User: The target is tRNA dimethylallyltransferase (MiaA), a tRNA-modifying enzyme from Elusimicrobium minutum. Where does this nanobody sit on it?

Target: MTIIIAGPTAGGKTDLALNLAKLIGGEVVSVDSRQVYKYLTVGTAKPEGEYKNGVYNVDGVNYHLVDFLDLDKTYNTGSFTADASNTAYNINKKGKTAIFAGGTGMYMQSYFGGMDVLPKADQALRAQLADIADKEGKQSLHKMLSEADPESAALIPSGNLHRVMRALEIFKLTGKKASELRTNGFADISQNNFMVYIEWDKEELNKRIEIRTQGMFGGMLKETQDMLAKGYTRNSPGLRSLGYAEVIDFIEGKKTKPEALERIVILTRQYAKRQRTWFARYKNMYKADGSALNAEQILAEYAAWKK

Starting nanobody: QVQLVETGGGLVQPGGSLRLSCTASGFTFSSYWMNWVRQAPGKGLEWLSGINSGGSSTSYADSVKGRFTISRDNAKNTLYLQMNSLQPDDTAVYFCAKVRGYSGWDLMDYWGQGTQVTVSS

In silico complex, binder last:
């Protein structure tokens, strides 16, 4: 028994997930690559909670896969899939609904879609490919991709250097096309799962991100100063979460506060756009109006969907 | 239906004080963080202050820290902003906003028309 709630950063996912959990006696599983980290609460918009019997609890609801990872540890789709599988099993074993809420589409795809195991990044190979792009242009790299993996080349714009390089890396490391590894592994997870997507008007969301970032900065600054005082650095994986590098630039005098704020707003808007693009690939989502979320209505849709 | 109604604006001389009120209905006021934001003529929205659901934690923008005080009365479903030492560049429409979620930094809503504050000699 599972409900999936997806949407842009700060779009109301947490509020909806908690309201649904209270109505049906469910528990929430966070799908967020940044909220896994301890200490980083404001800048990750982590829901405020406290531990009860070893489980993070938010207003009476057990909230899983938040606030557990040290800032010097990495976390990836493999880690998420393992942790989510164990967590969902334990929730369902209690007869409860697992409510997956977040914006990290790759994590959702990995767990619900059964993605193939992909090779780790190879920095030497990436450096070679980046050198080719620098010397011969991005189109040369995309042409290499077209020859190696024409289906991936058709889906990946030539200007998207990161994706072109990753597809080439997979081919060079495994001998298999990235398109073949994902042809049976990329599924529209909305076909077999009840999935809610929280929609926002783009301009309205962009305005709200700006106001939100103004309010967050003081708390992000305090958190960042405390973590630097503990010996963490800008290279600590947790402090590479969105916005924290810009706060560190402010602390070090490399940016003024207005410059850091502006950069965080731009990065957050870009992240929200990438989330919209990712989730547009799922064709059977129930689309909820972010300005008028109604948990009772969504539960009625879930009940109808299960029939 | 969620409603937020701002009152208490008006014309005041530089150095003066005003107290804004925001009366809430249509939701459980005591469960949500609340914010004040403003919009000066020809400018974008500016966040001013936030307060958690119980009133135990407050935050302020640098531009108003020390001059403005946010508070709430959960029994009356009312949010307040005490504004002291007002200056001409505090002239704006002031809105209260309900915050969605439990982080304090989820998406803010605002529903009222706002209340005009004009600081002028």
């Amino acid at each position: 028994m599972t409900i999936i709630i997806a949407g842009p950063t700060a779009g109301g996912k947490t509020d909806l997930a908690l309201n649904l959990a209270k109505l049906i006696g469910g528990e929430v599983v966070s799908v967020d690559s940044r909220q896994v980290y301890k200490y980083l609460t404001v800048g990750t918009a982590k829901p405020e909670g406290e531990y009860k019997n070893g489980v993070y609890n938010v207003d009476g609801v057990n909230y899983h896969l938040v606030d557990f990872l040290d800032l010097d540890k990495t976390y990836n789709t493999g880690s998420f899939t393992a942790d989510a599988s164990n967590t969902a099993y334990n929730i369902n074993k209690k007869g409860k609904t697992a409510i997956f809420a977040g914006g990290t589409g790759m994590y959702m795809q990995s767990y619900f879609g059964g993605m193939d195991v992909l090779p780790k990044a190879d920095q030497a190979l990436r450096a070679q490919l980046a050198d080719i792009a620098d010397k011969e242009g991005k189109q040369s790299l995309h042409k290499m991709l077209s020859e190696a993996d024409p289906e991936s080349a058709a889906l990946i714009p030539s200007g998207n250097l990161h994706r072109v390089m990753r597809a080439l890396e997979i081919f060079k490391l495994t001998g298999k096309k990235a398109s073949e590894l994902r042809t049976n592994g990329f599924a529209d997870i909305s076909q077999n799962n009840f999935m809610v997507y929280i929609e926002w008007d783009k301009e309205e969301l962009n305005k709200r991100i700006e106001i939100r970032t103004q309010g967050m900065f003081g708390g992000m600054l305090k958190e960042t100063q405390d973590m630097l005082a503990k010996g963490y650095t800008r290279n600590s994986p947790g402090l590479r979460s969105l916005g924290y590098a810009e706060v560190i630039d402010f602390i070090e005098g490399k940016k003024t506060k207005p410059e850091a704020l502006e950069r965080i707003v731009i990065l957050t808007r870009q992240y929200a756009k990438r989330q919209r693009t990712w989730f547009a690939r799922y064709k059977n989502m129930y689309k909820a109006d972010g300005s008028a979320l109604n948990a009772e209505q969504i539960l009625a849709e879930y009940a109808a969907w299960k029939k | 239906q969620v409603q937020l109604v701002e009152t208490g604006g008006g014309l005041v001389q530089p150095g003066g004080s005003l107290r804004l009120s925001c009366t809430a209905s249509g939701f459980t006021f005591s469960s949500y963080w609340m914010n004040w934001v403003r919009q000066a003529p020809g400018k974008g929205l500016e966040w001013l202050s936030g307060i958690n659901s119980g009133g135990s934690s407050t935050s302020y923008a640098d531009s108003v820290k020390g001059r403005f005080t946010i508070s709430r009365d959960n029994a009356k479903n009312t949010l307040y902003l005490q504004m002291n030492s007002l200056q001409p560049d505090d002239t704006a429409v002031y809105f209260c906003a309900k915050v969605r979620g439990y982080s304090g930094w989820d998406l803010m809503d605002y529903w009222g028309q706002g209340t005009q504050v004009t600081v002028s000699s």

Advisor: Its CDR3 and nearby framework lie across helices and loops around target D15, E48 and R208 to M216. Each chain is numbered sequentially, without an antibody scheme. The structures and all changes in binding are predictions, not measurements.

User: What do the binder swaps W33Y and D106Q do?

Advisor: This mutant is expected to be a far weaker binder. Originally, W33 rests against target E48, while D106 touches target A10 and hydrogen-bonds to the G12 backbone. The mutant cannot be placed reliably, so neither swap can be singled out. The starting design remains the template.

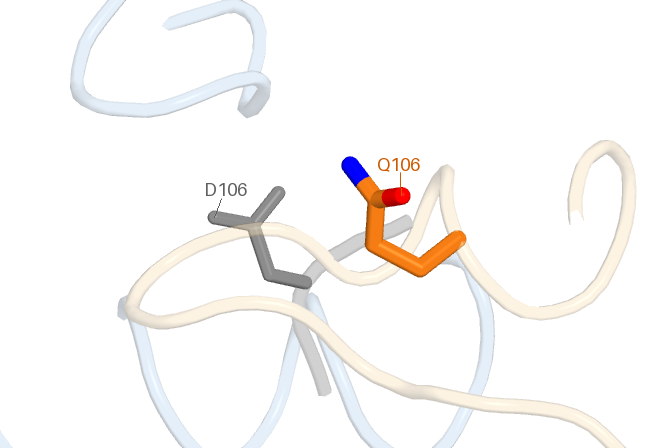
D106Q, with the old binder laid onto the new pose, the old side chain gray and the new orange; target residues, blue elsewhere, are too distant to draw. Each close-up shows one of several predicted models, with close polar atoms joined by dashes; the text goes by what most predictions agree on, which may be fewer bonds.

User: And M108Q?

Advisor: It is predicted to be very damaging. M108 lies against target I211, its backbone bonding to R208. The new pose is uncertain, but a polar amide plausibly suits that hydrophobic neighbor poorly.

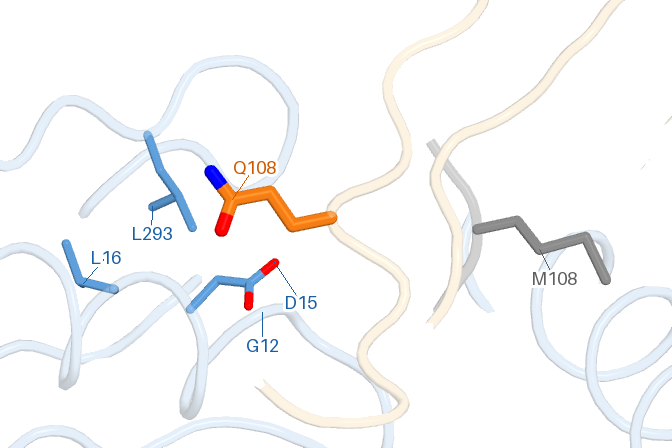
M108Q, with the old binder overlaid on the new pose and target G12, D15, L16 and L293.

User: What about S103P with M108F?

Advisor: The pair is expected to hurt greatly. In the template, S103 grazes target A45, K46 and P47, and M108 meets I211. Proline may restrict the loop, but there is no dependable pose to explain the loss.

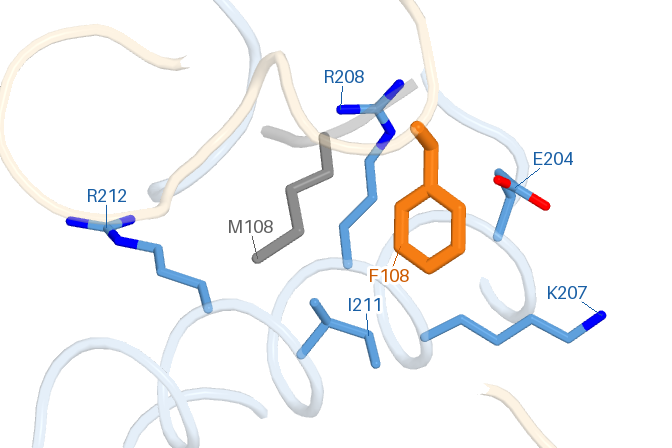
M108F with target E204, K207, R208, I211 and R212.

User: And W33H with M108F?

Advisor: This is expected to be a stronger binder and becomes the template. H33 hydrogen-bonds to target E48, where tryptophan only leaned. F108 keeps the backbone bond to target R208 and covers R212 as well as I211. Either swap could contribute. Since phenylalanine can fit, proline looks the likelier problem in the previous mutant.

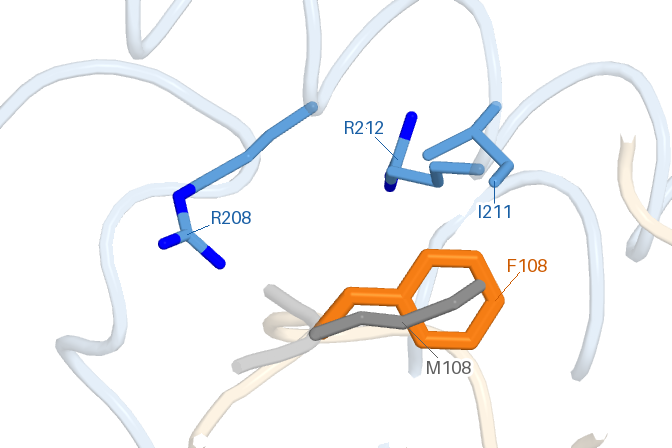
M108F with target R208, I211 and R212.

User: How about H33W and L107F?

Advisor: They probably hurt predicted binding, so the template stays. W33 keeps the hydrogen bond to target E48. L107 touches target G11, G12 and W200, whereas F107 retains only W200, suggesting that a rigid ring fits less well beside the glycine loop.

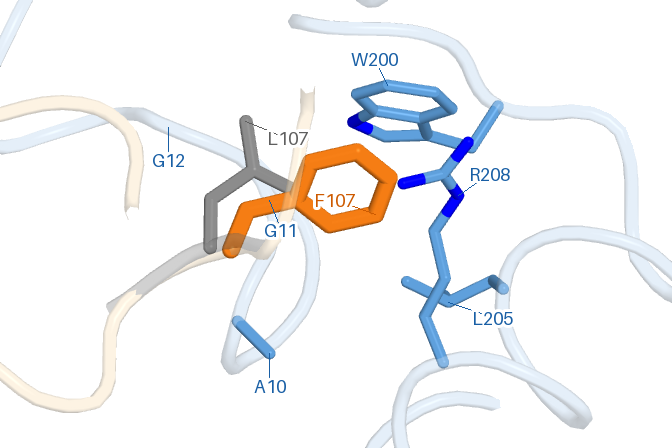
L107F with target A10, G11, G12, W200, L205 and R208.

User: And H33W with S53K?

Advisor: The pair is predicted to be advantageous, and both swaps enter the template. Position 33 goes from hydrogen-bonding to target E48 to merely brushing it, and neither residue at 53 holds a contact. Binder D109 gains a backbone bond to target R208, so the benefit may be indirect.

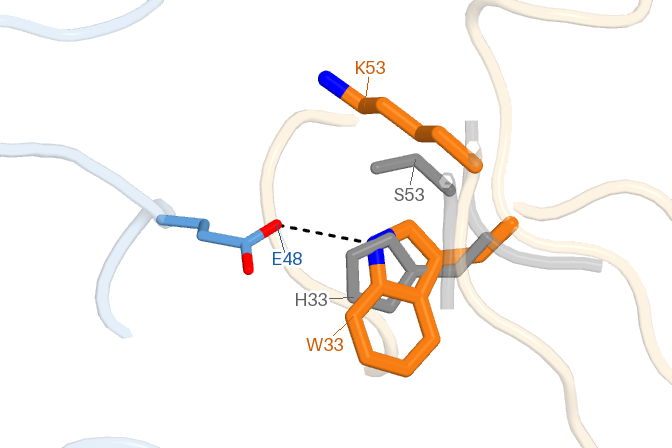
H33W and S53K with target E48.

User: What do G50A and K53S do?

Advisor: The mutant is less likely to bind, by the model, and is set aside. Neither CDR2 position steadily touches the target before or after, so contacts do not explain this.

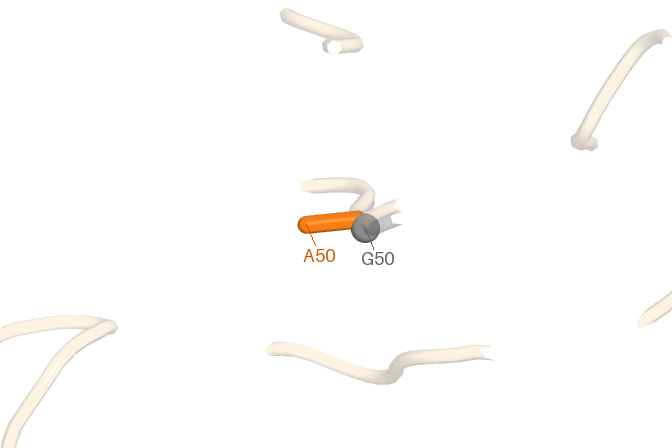
G50A, with no target residue near enough to draw.

User: And K53S with S103A?

Advisor: This is expected to be a much weaker binder. In the template, K53 has no lasting partner and S103 skims target A45 through E48. Alanine removes a hydroxyl, but the mutant's placement is too uncertain to show whether that matters.

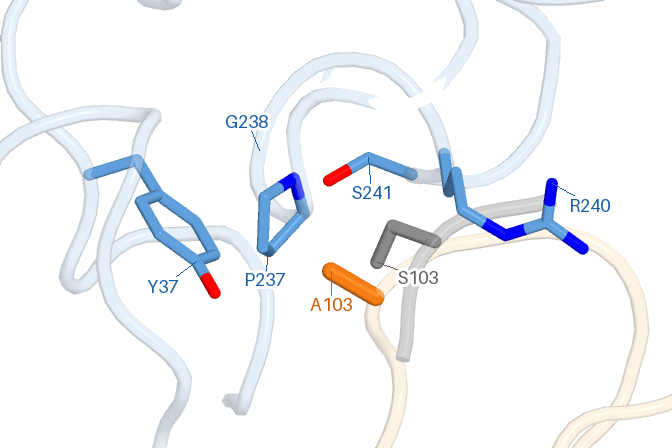
S103A, with the old binder overlaid on the new pose and target Y37, P237, G238, R240 and S241.

User: What about K53R, S59Y and G101Q?

Advisor: Together they are predicted to be highly damaging. Position 53 gains a salt bridge to target E48, while 59 stays uninvolved. G101 grazes target D15, and Q101 also brushes N19, K22 and D59. Despite further new contacts, binder L107 leaves target G11, G12 and W200 for I211, a shift that may outweigh the gains.

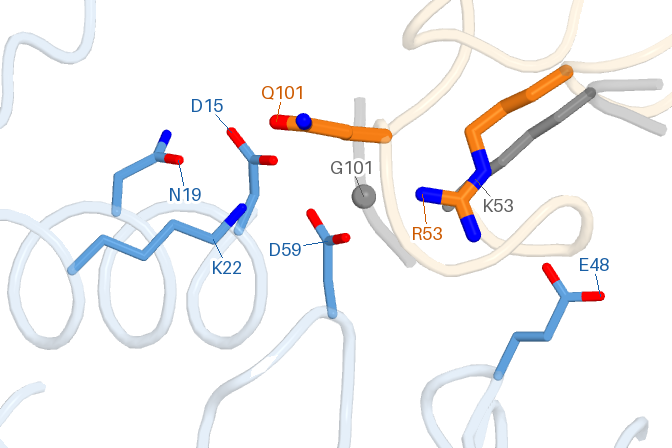
G101Q and K53R with target D15, N19, K22, E48 and D59.

User: And N35H, G50A and K53S?

Advisor: They are predicted to be tolerated, with binding about level, and the template stays. None holds a target contact before or after, though binder F108 now rests on target R208. Since G50A and K53S fare worse without it, N35H appears to compensate.

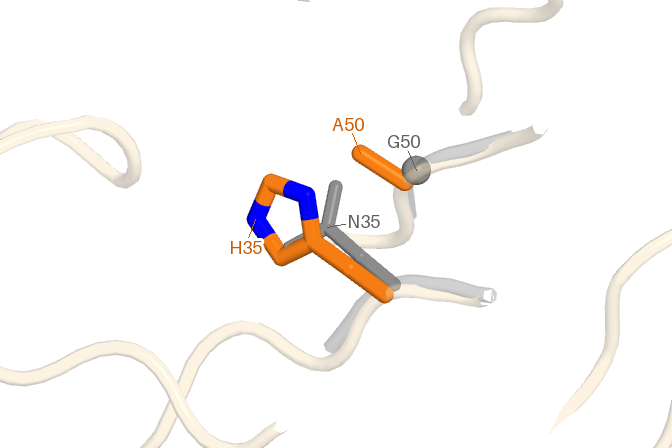
N35H and G50A, with no target residue close enough to show.

User: How do K53S, S57E and S59Y fare?

Advisor: By the model, this mutant is far less likely to bind. All three positions lack steady contacts either way. Binder R100 and D106 gain contacts, but L107 loses target G12 and F108 loses target R212, hinting at an indirect disturbance of CDR3.

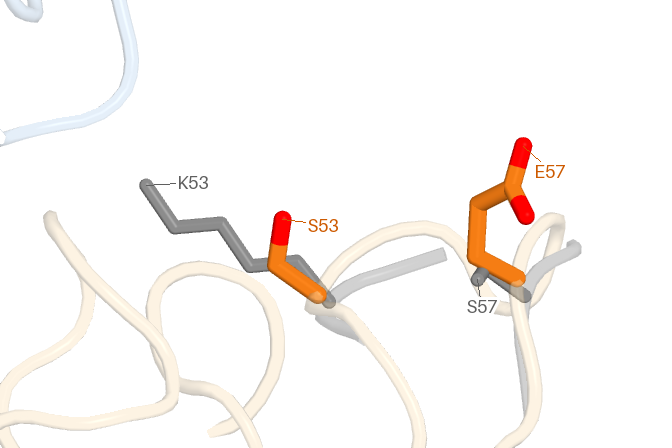
K53S and S57E, with no target residue within drawing range.

User: And S31R, N35H and S59Y?

Advisor: These are expected to help, and all join the template. None engages the target steadily, before or after, but binder G101 gains a backbone hydrogen bond to target D15. They may settle CDR3, though no single swap can take the credit.

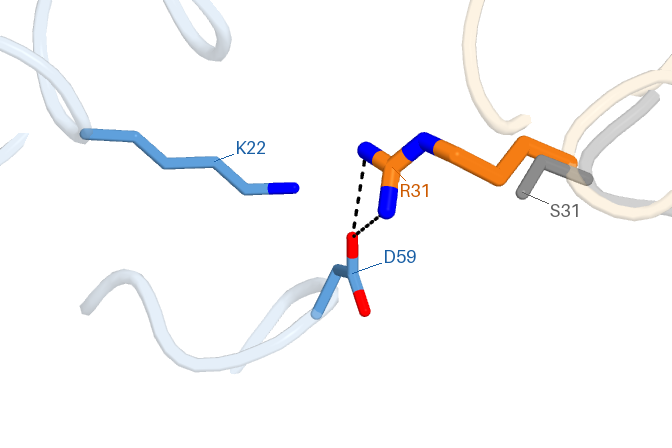
S31R with target K22 and D59.

User: What about G101E and W105F?

Advisor: A weaker binder is expected. E101 keeps the backbone bond to target D15 but brings negative charge near D59. F105 retains target G215 and M216, losing tryptophan's V42 contact and backbone bond to R212. Binder R100 also loses its D15 salt bridge. Repulsion and the smaller ring could both matter.

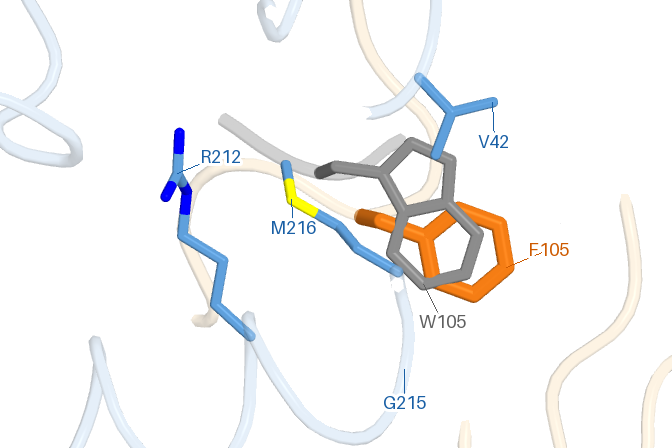
W105F with target V42, R212, G215 and M216.

User: And R31S with G101R?

Advisor: The pair is predicted to be damaging. Position 31 still has no steady partner. R101 keeps the bond to target D15 and forms a salt bridge with D59, but approaches positive K22. As with glutamate, binder Y102 loses target P47 and L107 loses G12, so bulk at 101 may matter more than charge.

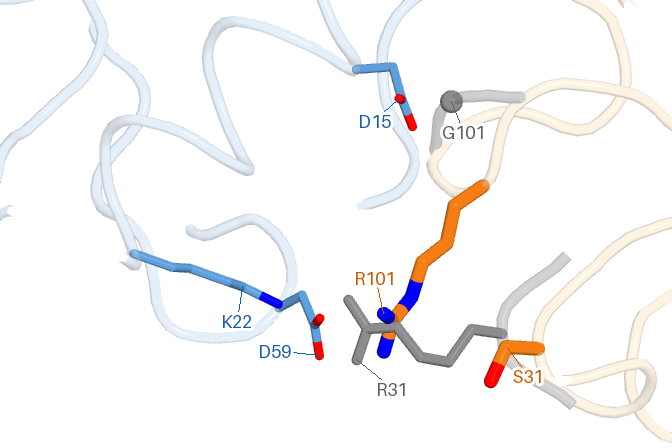
G101R and R31S with target D15, K22 and D59.

User: How about G101A with W105F?

Advisor: They are expected to hurt badly. A101 loses the backbone bond to target D15, while F105 keeps its R212 bond but again misses V42. The binder's R100 salt bridge and its contacts with target P47 and G12 also go. Even a methyl group at 101 may unsettle the loop, though W105F could share the blame.

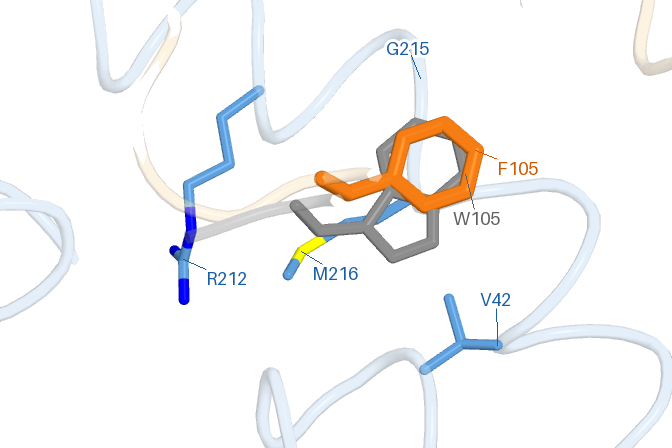
W105F beside target V42, R212, G215 and M216.

User: Which design is best overall?

Advisor: The template carrying S31R, N35H, S53K, S59Y and M108F, which is expected to be a far stronger binder than the start and has a confidently modelled interface.

Final nanobody: QVQLVETGGGLVQPGGSLRLSCTASGFTFSRYWMHWVRQAPGKGLEWLSGINKGGSSTYYADSVKGRFTISRDNAKNTLYLQMNSLQPDDTAVYFCAKVRGYSGWDLFDYWGQGTQVTVSS

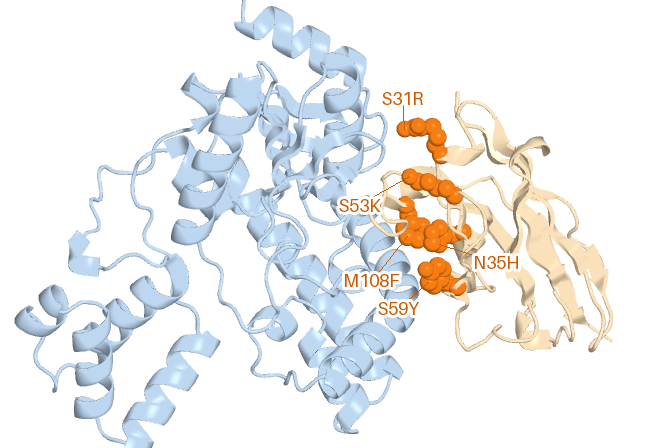
The final complex, with the target pale blue, the binder pale orange and side chains that differ from the start as orange spheres.

User: What does this target want from a binder?

Advisor: The predictions favor aromatic and hydrophobic anchors in CDR3. Y102 lies on target L18, P47 and V58 and hydrogen-bonds to N19 and K22. W105 spans target V42, G215 and M216, L107 fits against G11, G12 and W200, and F108 covers I211 and R212. Framework L45, W47 and W111 extend that cover along the target helix from K207 to G215.

Around this core, binder R100 and D62 form salt bridges with target D15 and K257, and W33 hydrogen-bonds to target E48. The binder's backbone bonds to target D15, E48, R208, R212 and Q214.

The predictions argue against glutamine at binder position 108. They also favor keeping glycine at 101, serine at 103, tryptophan at 105 and probably leucine at 107, though that evidence comes from combined swaps. They favor no mutant that draws L107 away from target G12, even when it adds a salt bridge.